The site on this Penicillium thioredoxin poses a problem of mixed chemistry. Aromatic and aliphatic side chains lie among amides and carboxylates, on a surface assembled from helices, strands and loops. A binder has to cover the nonpolar parts while leaving the polar groups with either a partner or access to water. Here the candidate is a 94-residue minibinder. Every structure and outcome below comes from computational prediction, and none has been measured in an experiment.

The target sequence is: MPVKEITSMQDFNEALFTDGSVVVLDSWAKSSKPCEAIAPVMEELSEKFDHARFYKMDVGAVDDVAQELGISVTPTVLLFRDGLKITEVVGAHPKTIENAIHEALPSEIHGVGET

The starting binder is: MSDKELRKKLKKLEKKYKRIAKGASLKDRMWLLKNILQIQGNLVEEYGKRKKVRKDLEKFWKFLKKQVKKVEKEAGDKDLFKDEVEDIEDAFNQ

Here is the predicted structure of the unmutated complex.
């Protein structure tokens, strides 16, 4: 599944309450080299973990959501389940992000990485 | 959104809140309720003039107000959701 863009507080709230899914949110900023570095990683992970829902949000464009989440460093990748934050990864740490998603999903639906 | 889809969404949100709030910390309940109140405000603003769904929106609002009261009392902060409550009430009065 492609990484979907969140462009408003309404988009964010709707994403959080998507049924039965781990929600992965990439909060990023324009002209940030670390954010640019993980963008292709996030697209790759969205294909690998097709039972999770992947979103991205430009913190400058959606500053009300960024403020609500307390985002001060970009990139910050947040994981939600049932509308509640389960973890966050501050900074551009691709392996840490992948491990967090792996741990958030039930073992029987961990993707290709378990073949 | 159709009237049927809106009614289904409201039932789903209520069910989800009840399930997750059961056993959740005060912090998590505050977070959940804040986000659901924002959704309610948007739904009332967009659909609150539709006669057939207005009753459904008011019913869900009644449920949410009970949860607001409960959480504010537990948190010791009666103004915790003041902005969200005012926005929803303003939306109903348009």

The binder meets the target with two helices. From the first, Lys9, Lys12, Lys16 and Arg19 form salt bridges to the target's Glu14, Asp19 and Asp82, while Leu13 and Ile20 supply nonpolar contact. From the second, Leu32, Ile36 and Ile39 gather around the target's Phe17, and Trp31 lies against its Phe12, Leu69 and Leu84. Each new design is made from, and compared with, the best one so far, which I call the parent. Edits are always to the binder.

The first design changes Asp28 to Thr and Ile39 to Val, and it is expected to be a weaker binder. In the parent, Asp28 rests against the target's Leu84, and Ile39 covers its Asn13 and Phe17. Valine is a carbon shorter than isoleucine and may leave that ring less well covered. However, the variant cannot be placed reliably on the target, so its contacts are unknown, and either edit could be responsible.

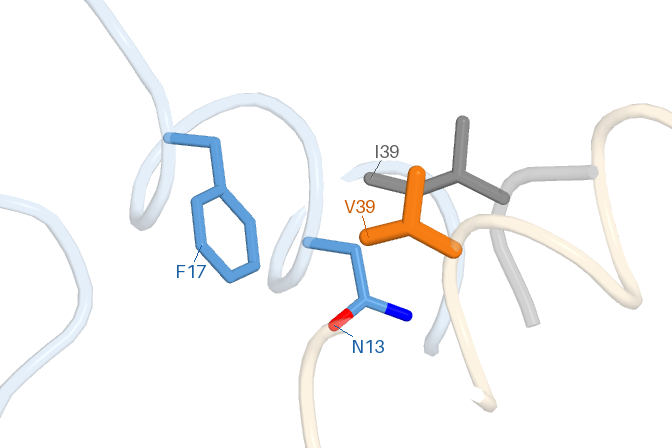
Ile39 to Val beside the target's Asn13 and Phe17, with the old side chain in gray, the new one in orange and target residues in blue. In every panel, a dashed line is a polar contact in that particular model; the text goes by what most predictions agree on, which may be fewer bonds.

With Leu13 to Val and Ile36 to Met, the expectation is again a weaker binder. Both original residues touch the target's Phe17, one from each helix. The replacements stay nonpolar, but valine has less reach and methionine is more flexible. No dependable arrangement of the complex emerges, which suggests that shape matters around this ring without telling us at which position.

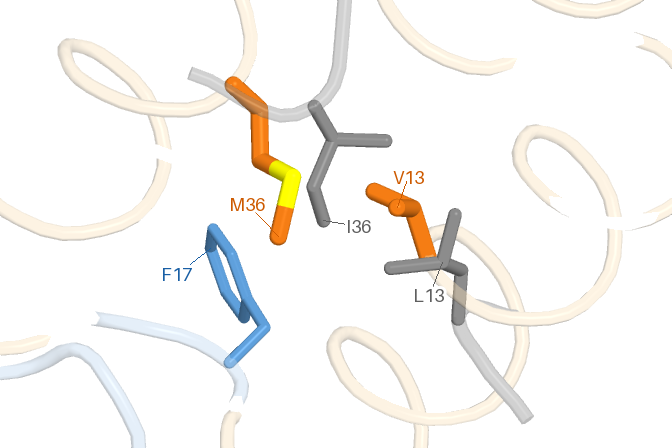
Ile36 to Met and Leu13 to Val around the target's Phe17.

Next come Ile20 to Glu and Gln38 to Gly, a pair expected to weaken binding. Ile20 sits against the target's Asp82 and Leu84, so glutamate would bring a negative charge up to another carboxylate. Glycine gives up the hydrogen bond from Gln38 to the target's Asn13 and is also a poor helix former. Both are plausible costs, though the pose is too uncertain to confirm either.

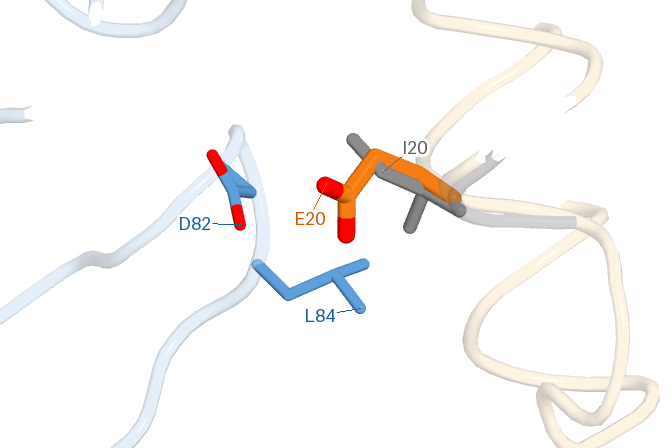
Ile20 to Glu near the target's Asp82 and Leu84, with the variant laid onto the parent's pose.

Changing Lys9 to Arg and Lys34 to Met gives a design expected to bind about as well as the parent. Arginine keeps the salt bridge that Lys9 makes to the target's Glu14. Methionine loses the bridge from Lys34 to the target's Glu68 and only brushes that residue. The lost ion pair may be worth little, as is common for exposed ones, unless the arginine compensates. Neither edit is kept.

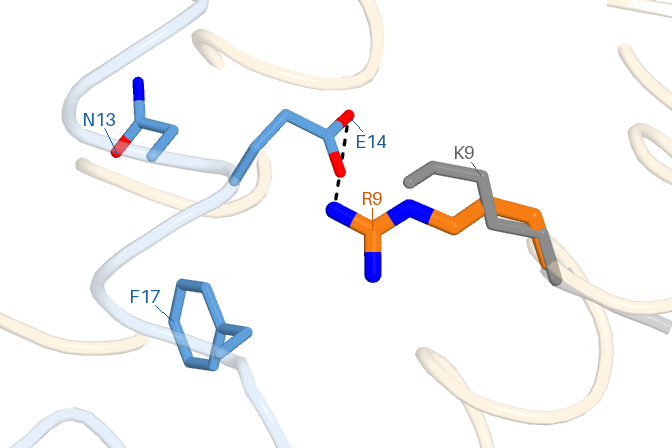
Lys9 to Arg with the target's Asn13, Glu14 and Phe17.

The design carrying Leu32 to His and Lys34 to Gln is expected to be a weaker binder, and its position on the target is unresolved. Leu32 normally fits against the target's Phe17, Gly83 and Leu84, a mostly nonpolar setting for a polar imidazole. Glutamine cannot form the salt bridge to the target's Glu68, but the previous design tolerated that loss, so histidine is the likelier cause.

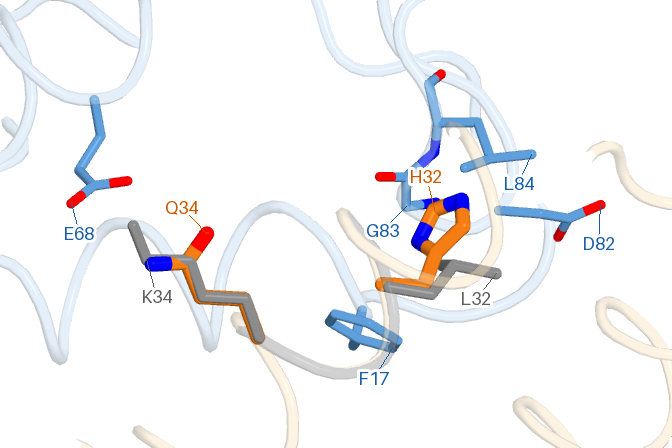
Leu32 to His and Lys34 to Gln, laid onto the parent's pose, with the target's Phe17, Glu68, Asp82, Gly83 and Leu84.

Ile20 to Arg together with Asn35 to Ser also yields what is expected to be a weaker binder. Arginine could in principle pair with the target's Asp82, but it may be too long for the space Ile20 occupies beside Leu84. Asn35 only grazes the target's Phe12, Asn13, Leu16 and Phe17, and serine would reach less far still. With no trustworthy model of this complex, the two effects cannot be separated.

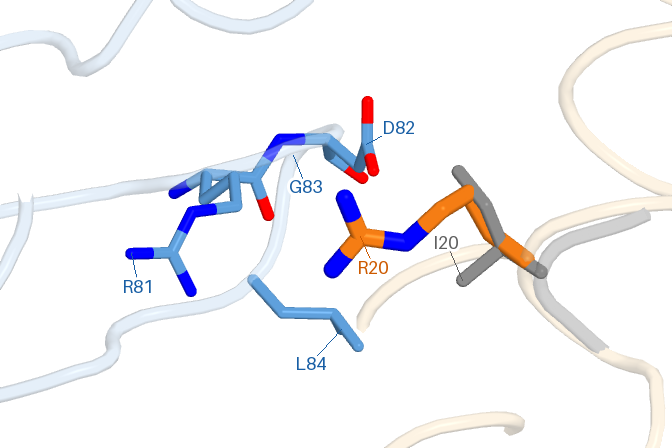
Ile20 to Arg, laid onto the parent's pose, beside the target's Arg81, Asp82, Gly83 and Leu84.

When Arg19 changes to Tyr and Leu32 to Lys, the expected result is a weaker binder. Tyrosine lacks the charge for Arg19's salt bridge to the target's Asp82, and lysine introduces a charge where leucine meets the target's Phe17 and Leu84. The prediction does not settle on a binding mode. The starting sequence remains the parent.

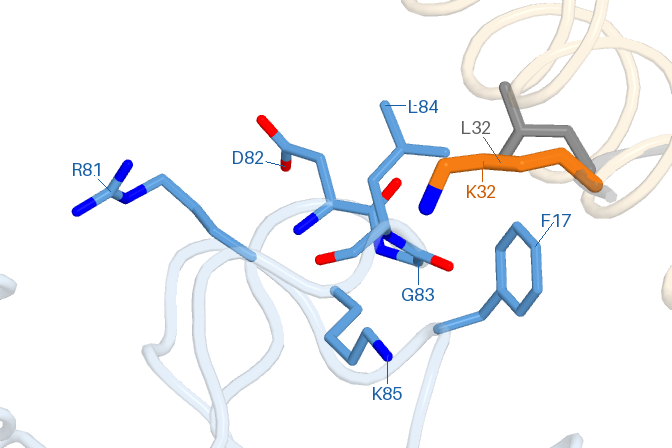
Lys in place of Leu32, laid onto the parent's pose, with the target's Phe17 and the stretch from Arg81 to Lys85.

Ile20 to Val, made alone, is expected to give a stronger binder. Valine keeps the contacts with the target's Asp82 and Leu84, and the differences appear elsewhere. The binder's Lys16 gains a salt bridge to Asp82 and loses its hydrogen bond to the target's Phe17 backbone, while the binder's Trp31 and Asn35 both come to rest on the target's Leu16. My inference is that a slightly smaller nonpolar side chain lets the helices seat better. This design becomes the parent.

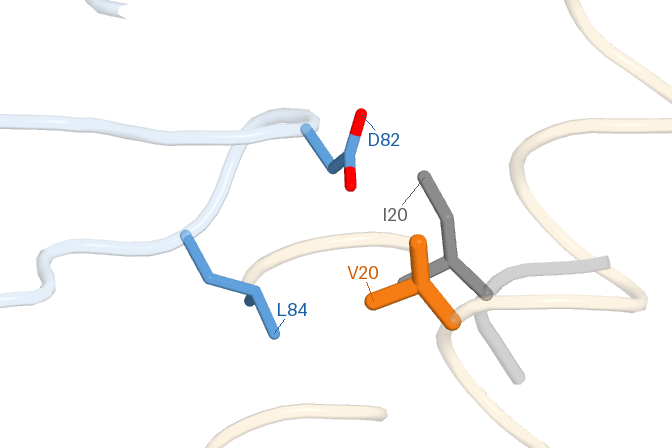
Ile20 to Val against the target's Asp82 and Leu84.

On that background, Leu13 to Ala with Arg19 to Phe is expected to be a much weaker binder. Alanine removes most of the side chain that meets the target's Phe17, and phenylalanine cannot replace the salt bridge to its Asp82. The first helix would thus lose both a nonpolar and a charged contact, although the modelled placement is too doubtful to show which matters more.

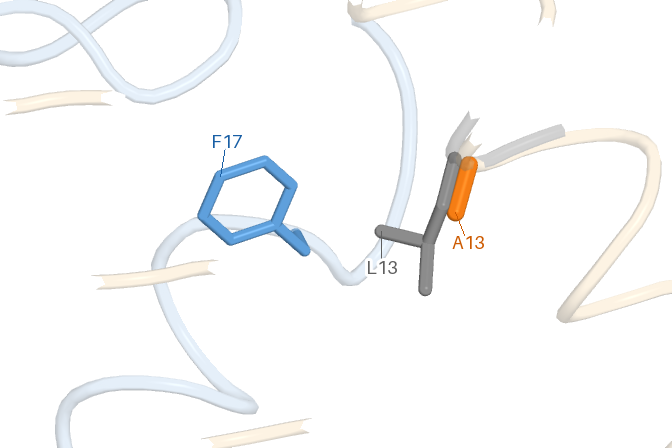
Leu13 to Ala next to the target's Phe17.

Lys16 to Thr and Asn42 to Asp together make a design expected to be a stronger binder. Lys16 lies on the target's Phe17 and forms a salt bridge with its Asp82, whereas threonine keeps only a simple contact with Asp82. Asp42 touches the target's Gln10 just as the asparagine does, and the binder's Asn35 slips off Phe17. These contacts do not explain the gain, and neither edit can take the credit alone. Both pass into the new parent.

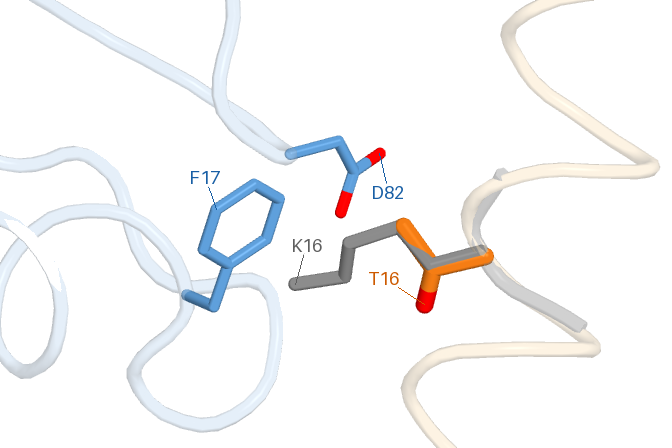
Lys16 to Thr with the target's Phe17 and Asp82.

The following design takes Asn35 to Leu and Gln38 to Phe, and a far weaker binder is expected. In the parent, Asn35 leans on the target's Leu16, while Gln38 touches its Met9 and hydrogen bonds to its Asn13. Neither replacement offers a side-chain hydrogen bond, so the pair may cover Asn13 without satisfying it, and phenylalanine may crowd the site. This is conjecture, since the variant has no well-defined pose.

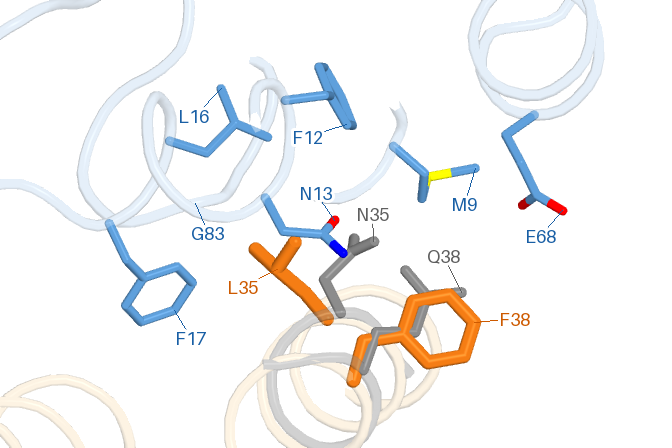
Asn35 to Leu and Gln38 to Phe among target residues including Met9, Asn13, Leu16 and Phe17.

Combining Lys12 to Arg with Asn35 to Arg produces what is expected to be a far stronger binder. Position 12 stays marginal, with lysine skimming the target's Asp19 and Gly20, and arginine its Phe17 and Thr18. Position 35 changes greatly. Where asparagine rests on the target's Leu16, arginine runs along Asn13, Leu16 and Phe17, hydrogen bonds to Asn13 and forms a salt bridge with Glu68. Its aliphatic stem and charged tip suit this mixed surface, so it probably supplies most of the gain, though it is not tested alone. The binder's Leu32 and Gln38 lose touch with the target's Leu84 and Met9, respectively. Both arginines are carried forward.

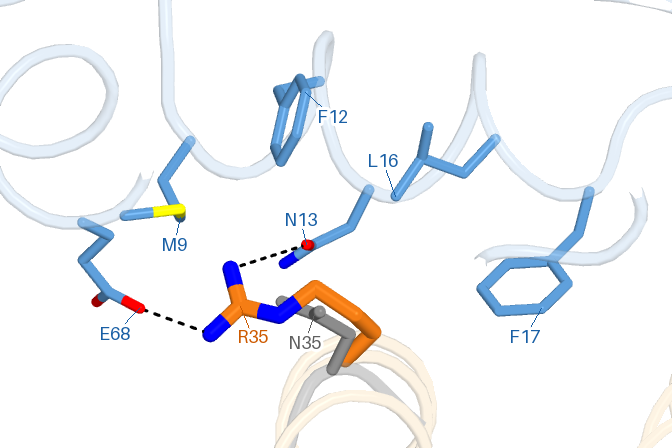
Asn35 to Arg with the target's Met9, Phe12, Asn13, Leu16, Phe17 and Glu68.

Leu13 to Val returns, now with Asp28 to Glu, and expected binding is essentially unchanged. Valine draws back to the fringe of the target's Phe17, and the binder's Lys9 loses its bridge to Glu14. Glutamate keeps aspartate's contact with the target's Leu84, which the binder's Leu32 also regains. Valine at 13 is therefore tolerable in this setting, and its earlier showing may reflect the accompanying Met36 or the different parent. These edits are left behind.

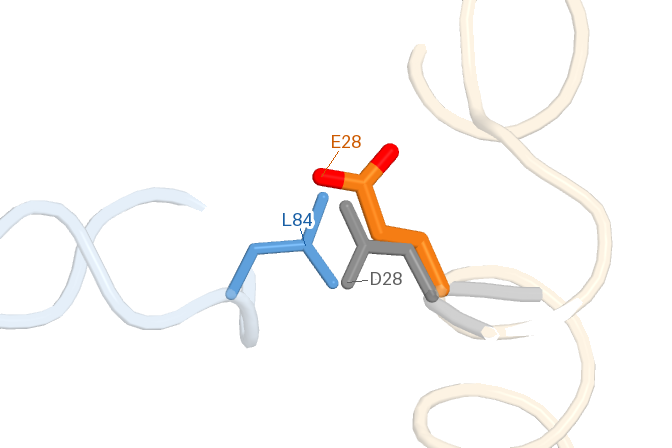
Asp28 to Glu beside the target's Leu84.

Leu32 to Met, on its own, is likewise expected to bind on a par with the parent. Methionine holds the contact with the target's Phe17 and gives up the one with Gly83. A nonpolar side chain of similar size seems sufficient here, but it brings no advantage, and leucine stays.

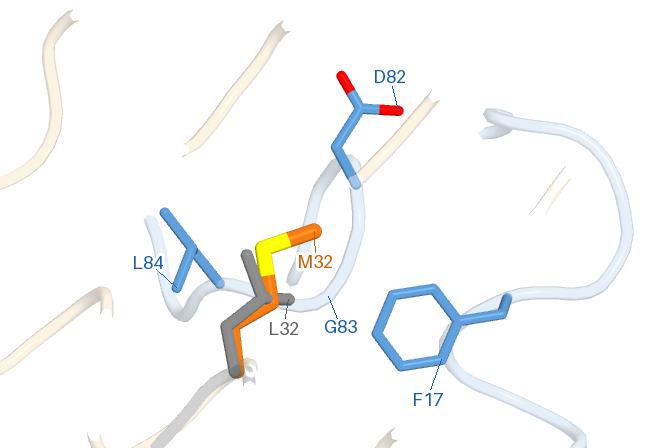
Leu32 to Met with the target's Phe17, Asp82, Gly83 and Leu84.

A design with Asp28 to Leu and Asp42 to Gln is expected to be a weaker binder. The new residues keep the old partners, the target's Leu84 and Gln10 respectively, and the binder's Leu32 even recovers Leu84, so the contacts leave the decline unexplained. Both edits remove a negative charge from a lysine-rich binder, which might matter to the binder's own helices.

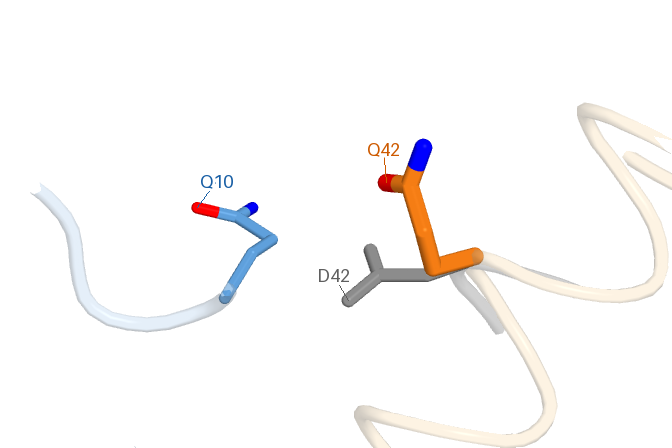
Asp42 to Gln next to the target's Gln10.

The single edit Trp31 to Tyr is expected to make a much weaker binder. Tryptophan lies against the target's Phe12, Glu68 and Leu69 and hydrogen bonds to the backbone of Gly83. Tyrosine loses that bond and makes only glancing contact with the target's Phe12, Leu16, Leu69, Phe80, Gly83 and Leu84. Aromatic character is apparently not enough, and the site seems to need the breadth of the indole, its NH donor, or both.

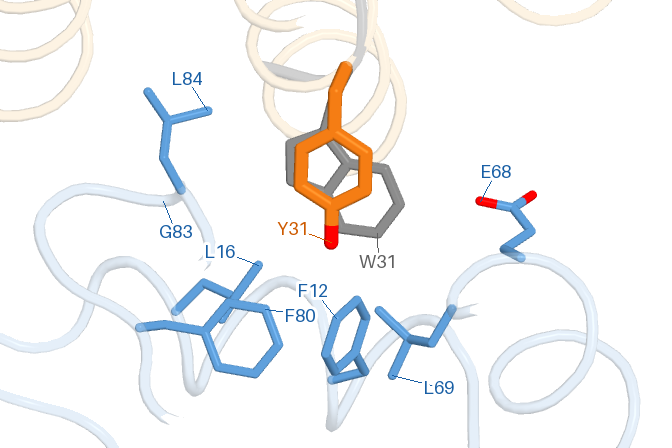
Trp31 to Tyr among the target's Phe12, Leu16, Glu68, Leu69, Phe80, Gly83 and Leu84.

Arg19 to Tyr and Leu32 to Lys, repeated on the current parent, are once more expected to give a weaker binder. This time the contacts can be read. Tyrosine loses the salt bridge to the target's Asp82 and finds no lasting partner. Lysine stays on the target's Phe17 and trades the Gly83 contact for a hydrogen bond to the Asp82 backbone, while the binder's Val20 comes away from Asp82. The new bond apparently does not repay the losses, and the parent stands.

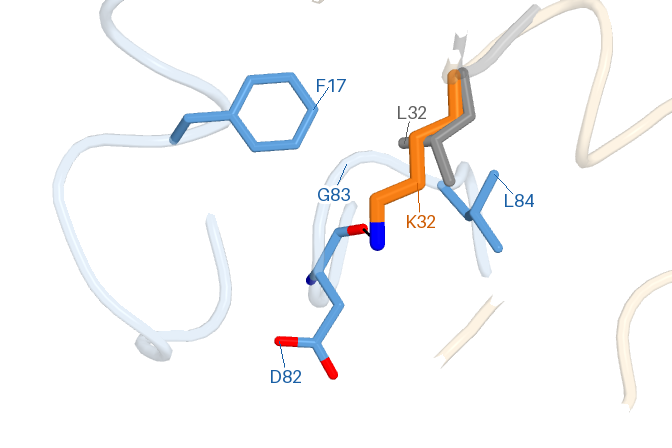
Leu32 to Lys with the target's Phe17, Asp82, Gly83 and Leu84.

The best design overall carries Lys12 to Arg, Lys16 to Thr, Ile20 to Val, Asn35 to Arg and Asn42 to Asp. It is expected to be a far stronger binder than the starting design, and its interface is predicted with confidence.

Its sequence is: MSDKELRKKLKRLEKTYKRVAKGASLKDRMWLLKRILQIQGDLVEEYGKRKKVRKDLEKFWKFLKKQVKKVEKEAGDKDLFKDEVEDIEDAFNQ

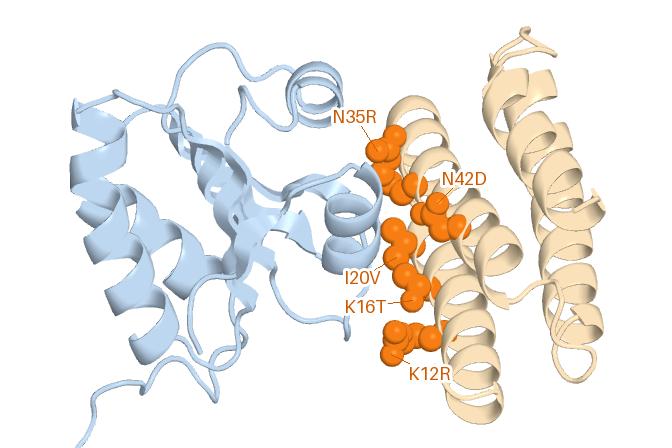
The whole final complex, with the target in pale blue, the binder in pale orange and the side chains that differ from the start as orange spheres.

For this target, the predictions favor a nonpolar collar around its Phe17, formed by the binder's Leu13, Leu32, Ile36 and Ile39, with Thr16 also touching the ring in the final model. Methionine serves at 32, and valine can be tolerated at 13. Beside the collar, they favor tryptophan at 31, spanning the target's Phe12 and Leu69 and bonding to the Gly83 backbone, and a compact valine at 20 against its Asp82 and Leu84. These two preferences rest on single edits and are the clearest.

The polar preferences come from paired edits and are less certain. The predictions favor arginine at 35 to link the target's Asn13, Leu16, Phe17 and Glu68, a hydrogen-bonding side chain at 38 for its Asn13, and arginine at 19 for its Asp82. Acidic residues at 28 and 42 go with the better designs, while the salt bridges from 9 and 34 look more dispensable. The changes to avoid, on this computed evidence, are tyrosine at 31, a charge at 20, histidine or lysine at 32, an aromatic ring at 19, and nonpolar residues at both 35 and 38.